Target, a DUF6504 domain-containing protein from a Microbacteriaceae bacterium: MGRIDEAVAVLVDHEGAPTLFRWREKDYQVSSRPVRWFARAEWWAGERAHRGIGSGVLEVEMWRFLATADGSKTSFELLHNSAANSWKLLRRFE

Starting nanobody: QVQLQESGGGLVQAGGSLRLSCATSTHSLSDYVMAWFRQAPGKEREFVAVLGWSGTYKDYANSVKNRFTISRDNAKNTVYLQMNSLKPEDTAVYYCAANGGGQMSIRGGYFENWGQGTQVTVSS

Co-folded model of the target and the binder:
């Protein structure tokens, strides 16, 4: 429900899955098996969306998981842009 | 950029202990994920240990679990690697690494800030 759109720092395991991230001075330790899917980049890339055969189409890696900070568990949705090697927090679920 | 300096390496007999230090005068290390990697001759650099920003999250390579401990002393702005029960296969150059933002990986990741390395040699 809550829409965010903030850069976050993420530590990933050997398979590329989030294990820990920092948001607004708090460390969130991932406490569930993260779910991954891919989405088209057009909504975050602005004018870089491309139609066609997949070449030139930007896809971003999406992640959803439970994470804990200060004893509270919350579900989070993160976006990973692997081309830029950057992460954003998109949603926090109650 | 964070300027990291390792120290504490040397020659030690198998079964012995060493404590490596990683320090900087330019930044507070509590703002960084800190890690140790090592590289033996002819091998790729491999993960040893990682410490999260707050110091609560820790993880280790399977080959060093229960023998090595990563820790941080905030007052001295120094990260340590306590290495116990050393084996000849622990012989390597040990590197301290740090990153505050973006992505970091404990097994094949990308860290932007590296020290120069300190040699650890374990004799049989």
């Amino acid at each position: 429900m809550g829409r965010i759109d903030e850069a976050v720092a993420v530590l990933v395991d050997h398979e590329g899955a989030p294990t820990l991230f920092r948001w607004r001075e708090k460390d969130y330790q991932v406490s569930s098996r993260p779910v991954r899917w891919f989405a088209r980049a057009e909504w975050w890339a602005g004018e870089r969306a491309h139609r066609g055969i997949g070449s030139g189409v930007l896809e971003v890696e999406m992640w959803r998981f439970l994470a804990t900070a200060d004893g509270s568990k919350t579900s989070f949705e993160l976006l990973h842009n692997s081309a830029a090697n950057s992460w954003k927090l998109l949603r926090r679920f109650e | 950029q964070v300027q990291l300096q390792e120290s504490g390496g040397g020659l030690v007999q198998a079964g012995g202990s060493l404590r490596l230090s990683c320090a900087t005068s330019t930044h507070s290390l509590s703002d960084y994920v800190m890690a140790w990697f090592r590289q033996a001759p002819g091998k790729e650099r491999e993960f040893v240990a990682v410490l999260g920003w707050s110091g609560t999250y820790k993880d280790y390579a399977n080959s060093v679990k229960n023998r090595f401990t990563i820790s941080r002393d905030n007052a001295k702005n120094t990260v340590y690697l306590q290495m116990n029960s050393l084996k000849p296969e622990d012989t390597a150059v040990y590197y301290c690494a740090a990153n505050g933002g973006g992505q970091m990986s404990i097994r094949g990741g990308y860290f932007e800030n590296w020290g120069q390395g300190t040699q650890v040699t374990v004799s049989s």

The site centered on the target's strand from Ala9 to Val12 and the loop after it. The nanobody's CDR3 paired with that strand through backbone hydrogen bonds and reached target His80, Asn85 and Trp87, while CDR2 covered a patch around target Leu20 and Asp27. Residues are numbered sequentially along each chain, not by an antibody scheme. Every structure, gain, loss and tie described here was a computational estimate, not a measurement.

## Mutant 1: W53K, Q103H

The starting nanobody was the first parent, meaning the best design so far. Its Trp53 lay against target Ala9, Leu20, Phe21, Arg22 and Asp27, and its Gln103 hydrogen-bonded to target His80, Asn85 and Trp87. The swaps were predicted to destabilize the complex severely. No reliable pose emerged. Losing the broad indole ring was a plausible cause, though neither swap was isolated.

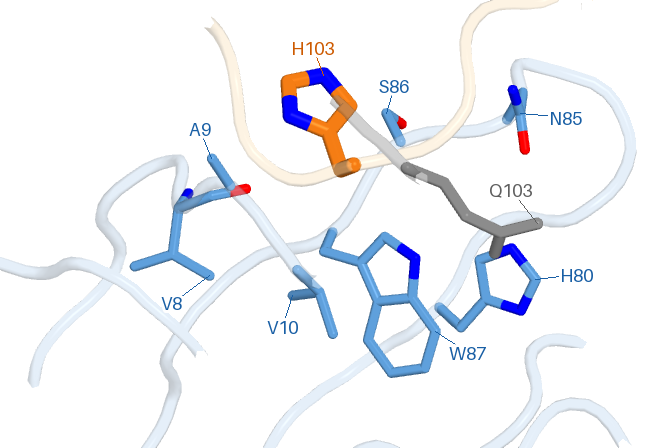
Q103H laid onto the parent's pose, with the old side chain gray, the new one orange and target residues, including His80, Asn85 and Trp87, blue. Here and below, any dashes link polar atoms that lie close in one sampled model; only those that persist from model to model count as bonds in the text.

## Mutant 2: N99A

Asn99 in CDR3 had no lasting contact with the target. Relative to the parent, predicted binding was essentially unchanged. Alanine made no contact either, which probably explained the tie, and the swap was not kept.

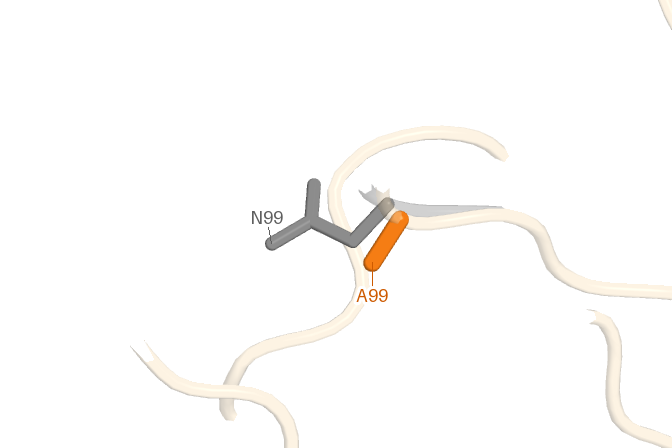
N99A, with no target residue near enough to draw.

## Mutant 3: Y57K, Y110F

Tyr57 in CDR2 rested on target Leu11, Leu20 and Gln29, while Tyr110 in CDR3 grazed target Asn85. In silico, the pair looked like a major downgrade. The mutant could not be placed with confidence, but a charged lysine seemed a poor substitute for a ring beside two leucines.

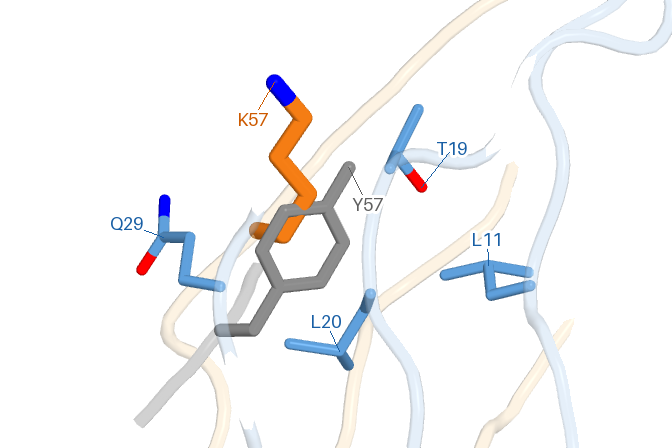
Y57K beside target Leu11, Thr19, Leu20 and Gln29.

## Mutant 4: W53H, G102L, M104Y

Binder Trp53 covered the patch around target Leu20. In CDR3, Gly102 and Met104 both made backbone hydrogen bonds with target Val10, and Met104 also with target Val12. These swaps were judged likely to be very detrimental to binding. No dependable pose was found. A smaller ring at 53 or crowding along the paired strand could have been responsible.

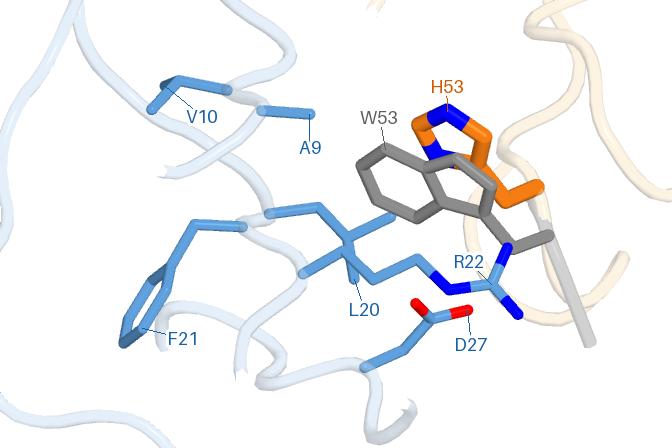
W53H among target Ala9, Leu20, Phe21, Arg22 and Asp27.

## Mutant 5: Y57I, G100N, I106G

Binder Tyr57 lay on target Leu11 and Leu20. In CDR3, Gly100 brushed target Ala9, and Ile106 bonded to the backbone of target Val12 and touched Asp13. Computed binding was far weaker. The pose was uncertain, although trimming two contacting side chains may have removed too much packing.

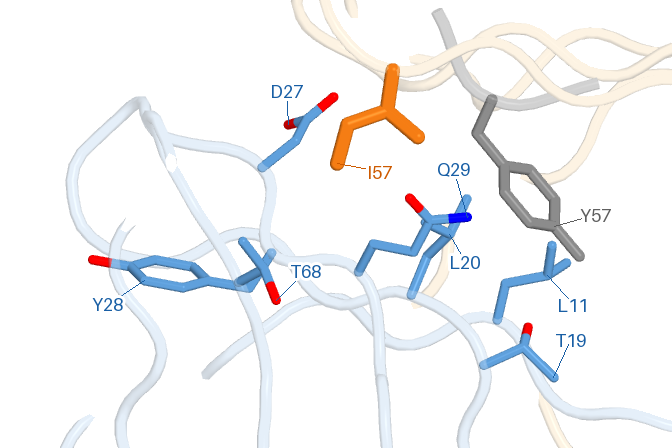
Y57I near target Leu11, Thr19, Leu20 and Gln29.

## Mutant 6: S30N

Ser30 in CDR1 only just reached target Arg22. The swap yielded a binder predicted to grip more firmly, and it became the parent. Asn30 hydrogen-bonded to that arginine through its own backbone, so the new side chain may have helped indirectly, by settling the loop.

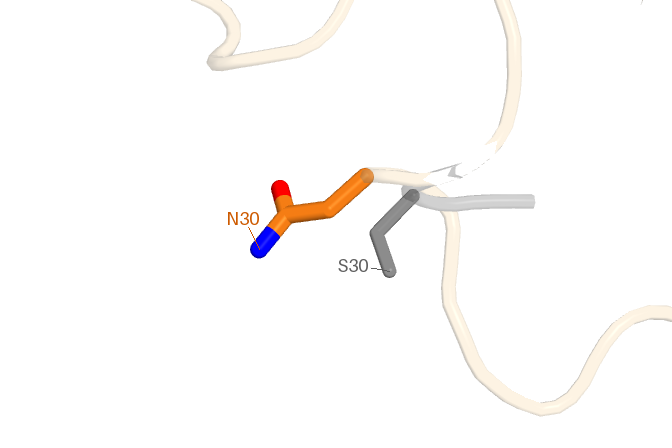
S30N, with no target residue within drawing range.

## Mutant 7: G100S, M104L

In this parent, Gly100 made no steady contact, while Met104 paired with target Val10 and Val12 and leaned on Leu11. The modelled outcome was a less stable complex. Leu104 kept the same contacts and Ser100 added none, so the contacts did not explain the loss.

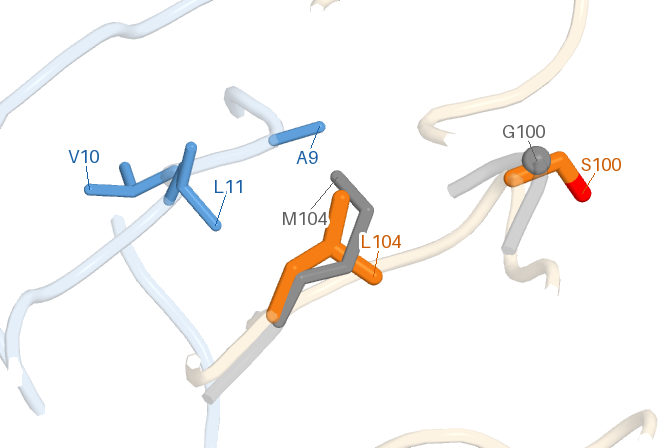
M104L and G100S with target Ala9, Val10 and Leu11.

## Mutant 8: S54N, Y57F

In CDR2, Ser54 lightly touched target Asp27, and Tyr57 met target Leu11, Leu20 and Gln29. Predicted binding deteriorated sharply. Asn54 pressed against Asp27, while Phe57 traded Leu20 and Gln29 for target Thr19. CDR3 gained a backbone bond with target Ala9, but lost those from binder Met104 to target Val10 and binder Gln103 to target His80. Together, the swaps apparently shifted the wider interface.

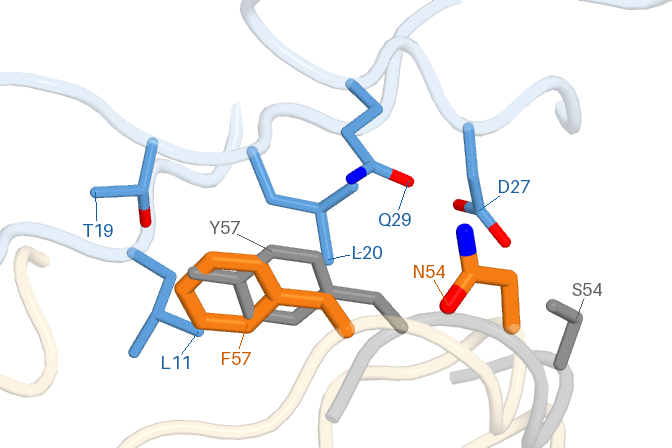
Y57F and S54N with target Leu11, Thr19, Leu20, Asp27 and Gln29.

## Mutant 9: W53V, Y57S

Binder Trp53 and Tyr57 both lay against target Leu20 and its neighbors. Checked in silico, shrinking them looked like a steep downgrade. No convincing pose remained, probably because valine and serine could not cover the surface that the rings had buried.

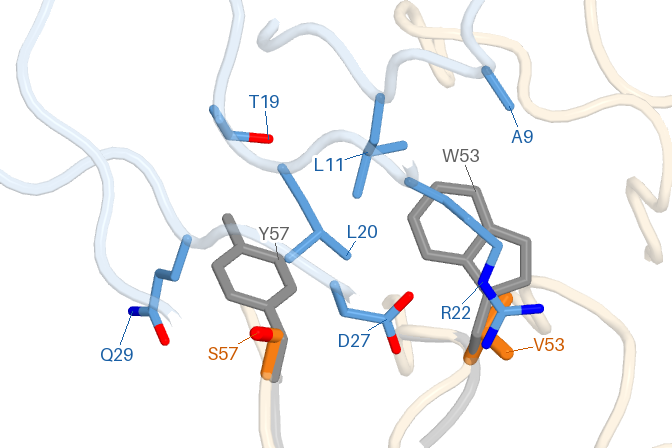
W53V and Y57S laid onto the parent's pose, near target Leu11, Leu20, Arg22 and Asp27.

## Mutant 10: G100S, Q103H, M104L

The parent's Gln103 hydrogen-bonded to target His80 and touched Trp87, its Met104 paired with the target strand, and its Gly100 was free. The trio was expected to benefit binding, and all three swaps were carried forward.

His103 nestled against target Val12, Asn85 and Trp87, hydrogen-bonding to the last. Leu104 added packing with target Val10 and Ser100 stayed free, while binder Val50 and Tyr110 loosened from target Leu11 and Asn85, respectively. Mutant 7 differed only in lacking Q103H, so histidine earned the credit in this background. Its compact polar ring probably combined packing and hydrogen bonding well.

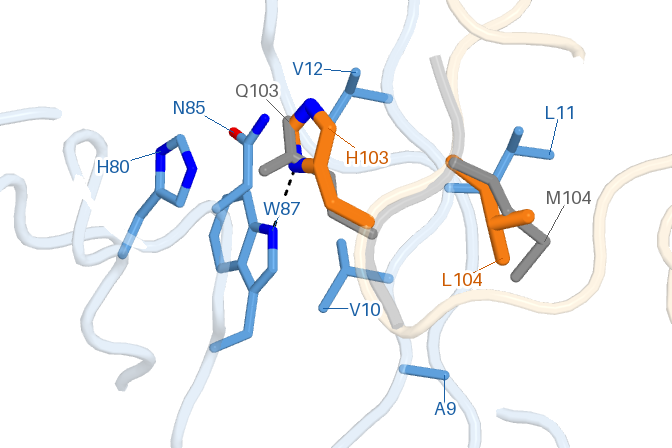
Q103H and M104L with target Val10, Leu11, Val12, Asn85 and Trp87.

## Mutant 11: Y57F, H103E, I106P

Binder Tyr57 reached target Gln29, binder His103 bonded to target Trp87, and binder Ile106 paired with target Val12. Much weaker binding was computed. Phe57 exchanged Gln29 for target Thr19, Glu103 made only glancing contacts, and Pro106 left the target. Proline has no backbone NH to donate, which may have helped break the strand pairing.

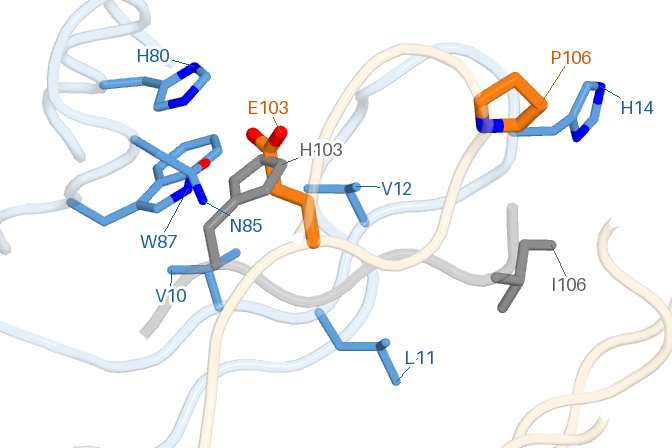
H103E and I106P with target Val12, His14, Asn85 and Trp87.

## Mutant 12: V50T, H103Q, S105V

Val50 in CDR2 grazed target Leu11, Ser105 in CDR3 skimmed target Leu11 through Asp13, and binder His103 sat against target Val12, Asn85 and Trp87. This mutant was predicted to grip far less firmly. Thr50 lost contact, while Gln103 bonded to target His80 and Trp87. Val105 pressed on Val12, and binder Ile106 and Arg107 lost their packing against the target's Asp13 and His14 loop. Added bulk at 105 may have pried them away.

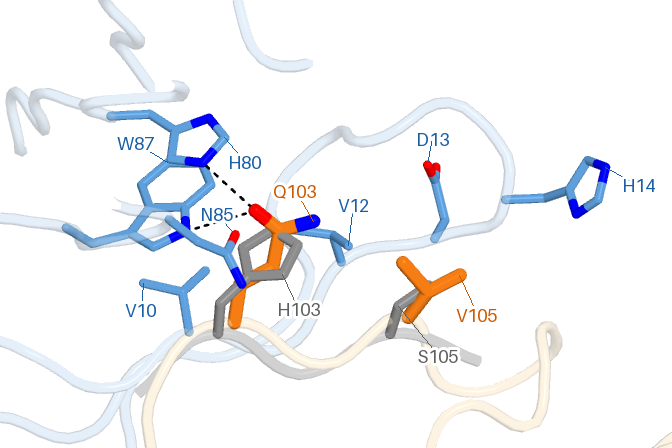
H103Q and S105V with target Val12, Asp13, His14, His80 and Trp87.

## Mutant 13: R107H

Arg107 in CDR3 lay against target His14 and hydrogen-bonded to its backbone. The swap was predicted to destabilize the complex. His107 kept both interactions, leaving the loss unexplained by contacts. Arginine's charge may have suited the nearby target Asp13 and Glu15.

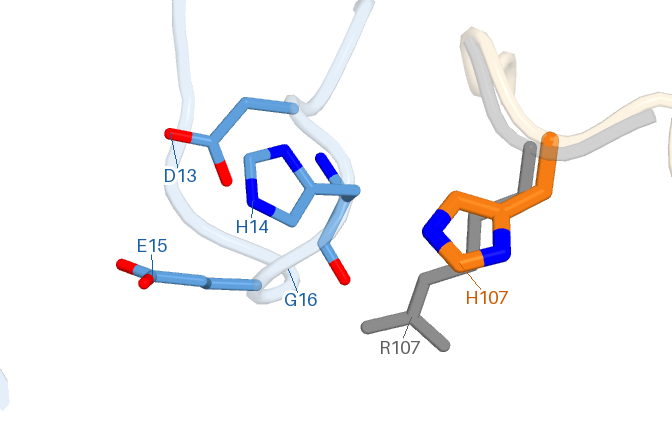
R107H beside target Asp13, His14, Glu15 and Gly16.

## Mutant 14: T56K, G108P

Neither Thr56 in CDR2 nor Gly108 in CDR3 steadily touched the target. Modelled binding improved, and both swaps entered the parent. The new residues made no contacts, and binder Leu104 lost its packing with target Val10, so contacts offered no explanation. Proline may have stiffened CDR3, or lysine may have added favorable charge, but neither was tested alone.

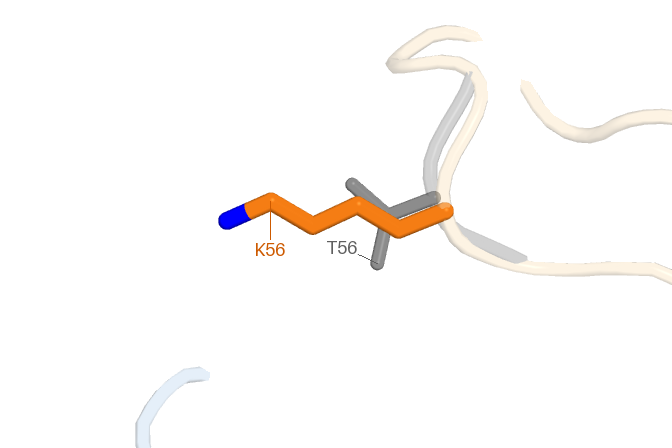
T56K, with no target residue close enough to show.

## Mutant 15: H103Y

Binder His103 touched target Val12, Asn85 and Trp87, with a hydrogen bond to Trp87. In silico, tyrosine looked like a downgrade. It kept the packing and also reached target His80, but lost the hydrogen bond. The extra surface apparently did not make up for a poorer polar fit.

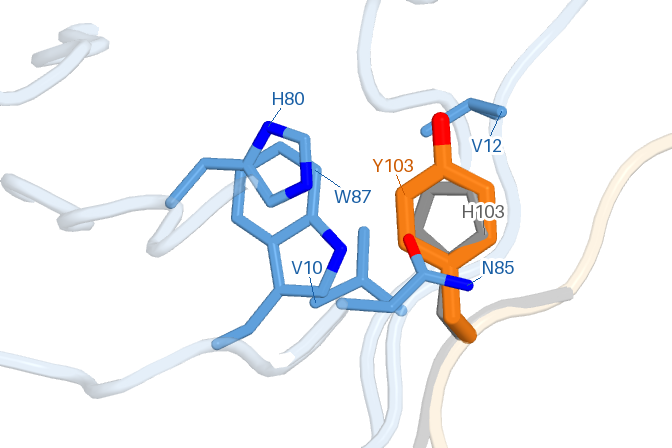
H103Y among target Val12, His80, Asn85 and Trp87.

## Mutant 16: N30W, S54N, R107S

Binder Asn30, Ser54 and Arg107 hydrogen-bonded to target Arg22, Asp27 and His14, respectively. The swaps were expected to be detrimental to binding. Trp30 kept its backbone bond and added packing, and binder Asp31 gained a salt bridge with Arg22. However, Asn54 traded the Asp27 bonds for one to target Gln29, Ser107 lost contact, and binder Tyr57 left target Leu20. The losses presumably outweighed the gains.

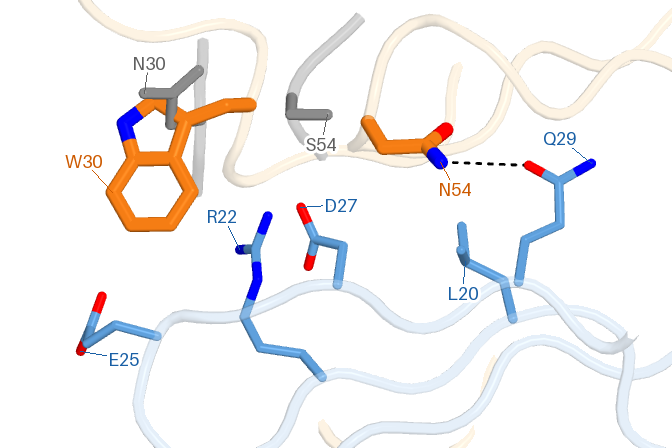
S54N and N30W with target Leu20, Arg22, Asp27 and Gln29.

## Mutant 17: S105I

Binder Ser105 made only faint contact with target Leu11, Val12 and Asp13. The computation gave far weaker binding. Ile105 pushed against Val12, and binder Ile106 moved from target Asp13 and His14 to Leu11. This single swap echoed mutant 12, suggesting that a branched side chain here displaced its neighbor from the target's loop.

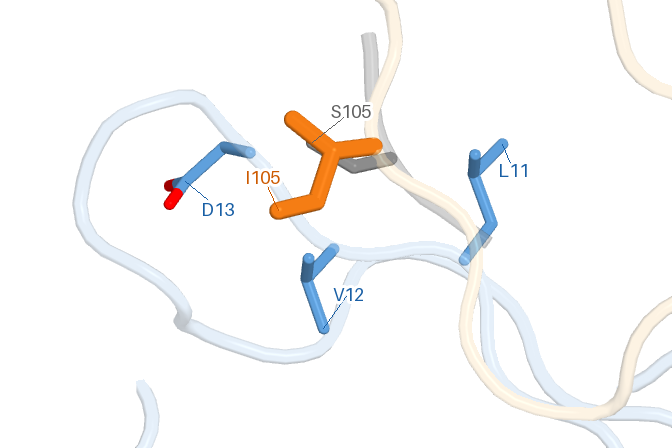
S105I beside target Leu11, Val12 and Asp13.

## Mutant 18: H103N

The parent's His103 rested against target Val12, Asn85 and Trp87. Asparagine yielded a binder predicted to grip about as firmly, and the parent was retained. Asn103 lost Val12 but kept the other contacts, including the Trp87 hydrogen bond. Because glutamine could also form that bond, compact size probably mattered as well.

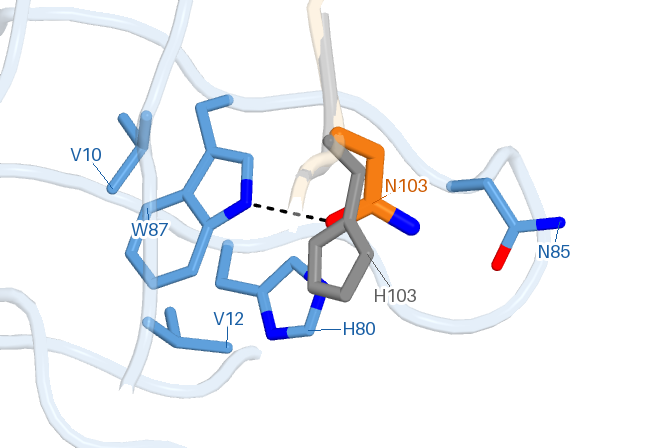
H103N among target Val12, His80, Asn85 and Trp87.

## What the predictions favored

The best design was mutant 14, which carried S30N, T56K, G100S, Q103H, M104L and G108P and was predicted to bind far better than the start.

Final sequence: QVQLQESGGGLVQAGGSLRLSCATSTHSLNDYVMAWFRQAPGKEREFVAVLGWSGKYKDYANSVKNRFTISRDNAKNTVYLQMNSLKPEDTAVYYCAANSGGHLSIRPGYFENWGQGTQVTVSS

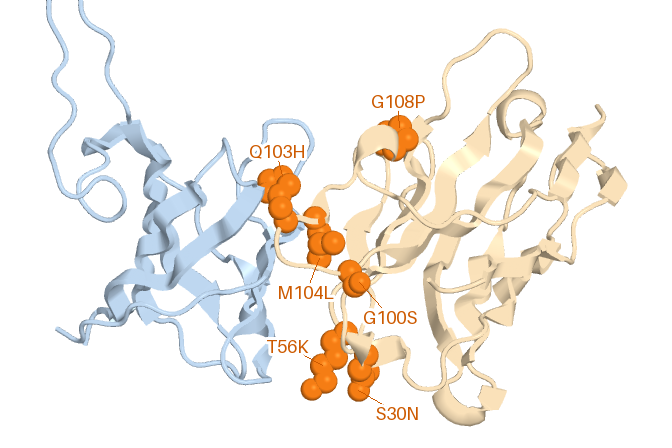
The final complex, with the target pale blue, the binder pale orange and side chains that differ from the start as orange spheres.

The predictions favored a CDR3 whose backbone at 102, 104 and 106 paired with target Val10 and Val12. Along it, they preferred a compact polar residue at 103, histidine or asparagine, facing target Trp87, a small serine at 105, and Ile106 and Arg107 against the target's His14 loop. In CDR2, they favored keeping the aromatic Trp53 and Tyr57 over target Leu20 and the small Ser54 beside target Asp27, although these were only changed in combination. Binder Asn30 and the Lys56 and Pro108 pair also helped, perhaps indirectly.

The predictions disfavored branched bulk at 105, tyrosine at 103 and replacing Arg107, along with combinations that removed the CDR2 rings or put proline at 106. Extra packing was no guarantee of better predicted binding when it cost an existing hydrogen bond or displaced a neighbor.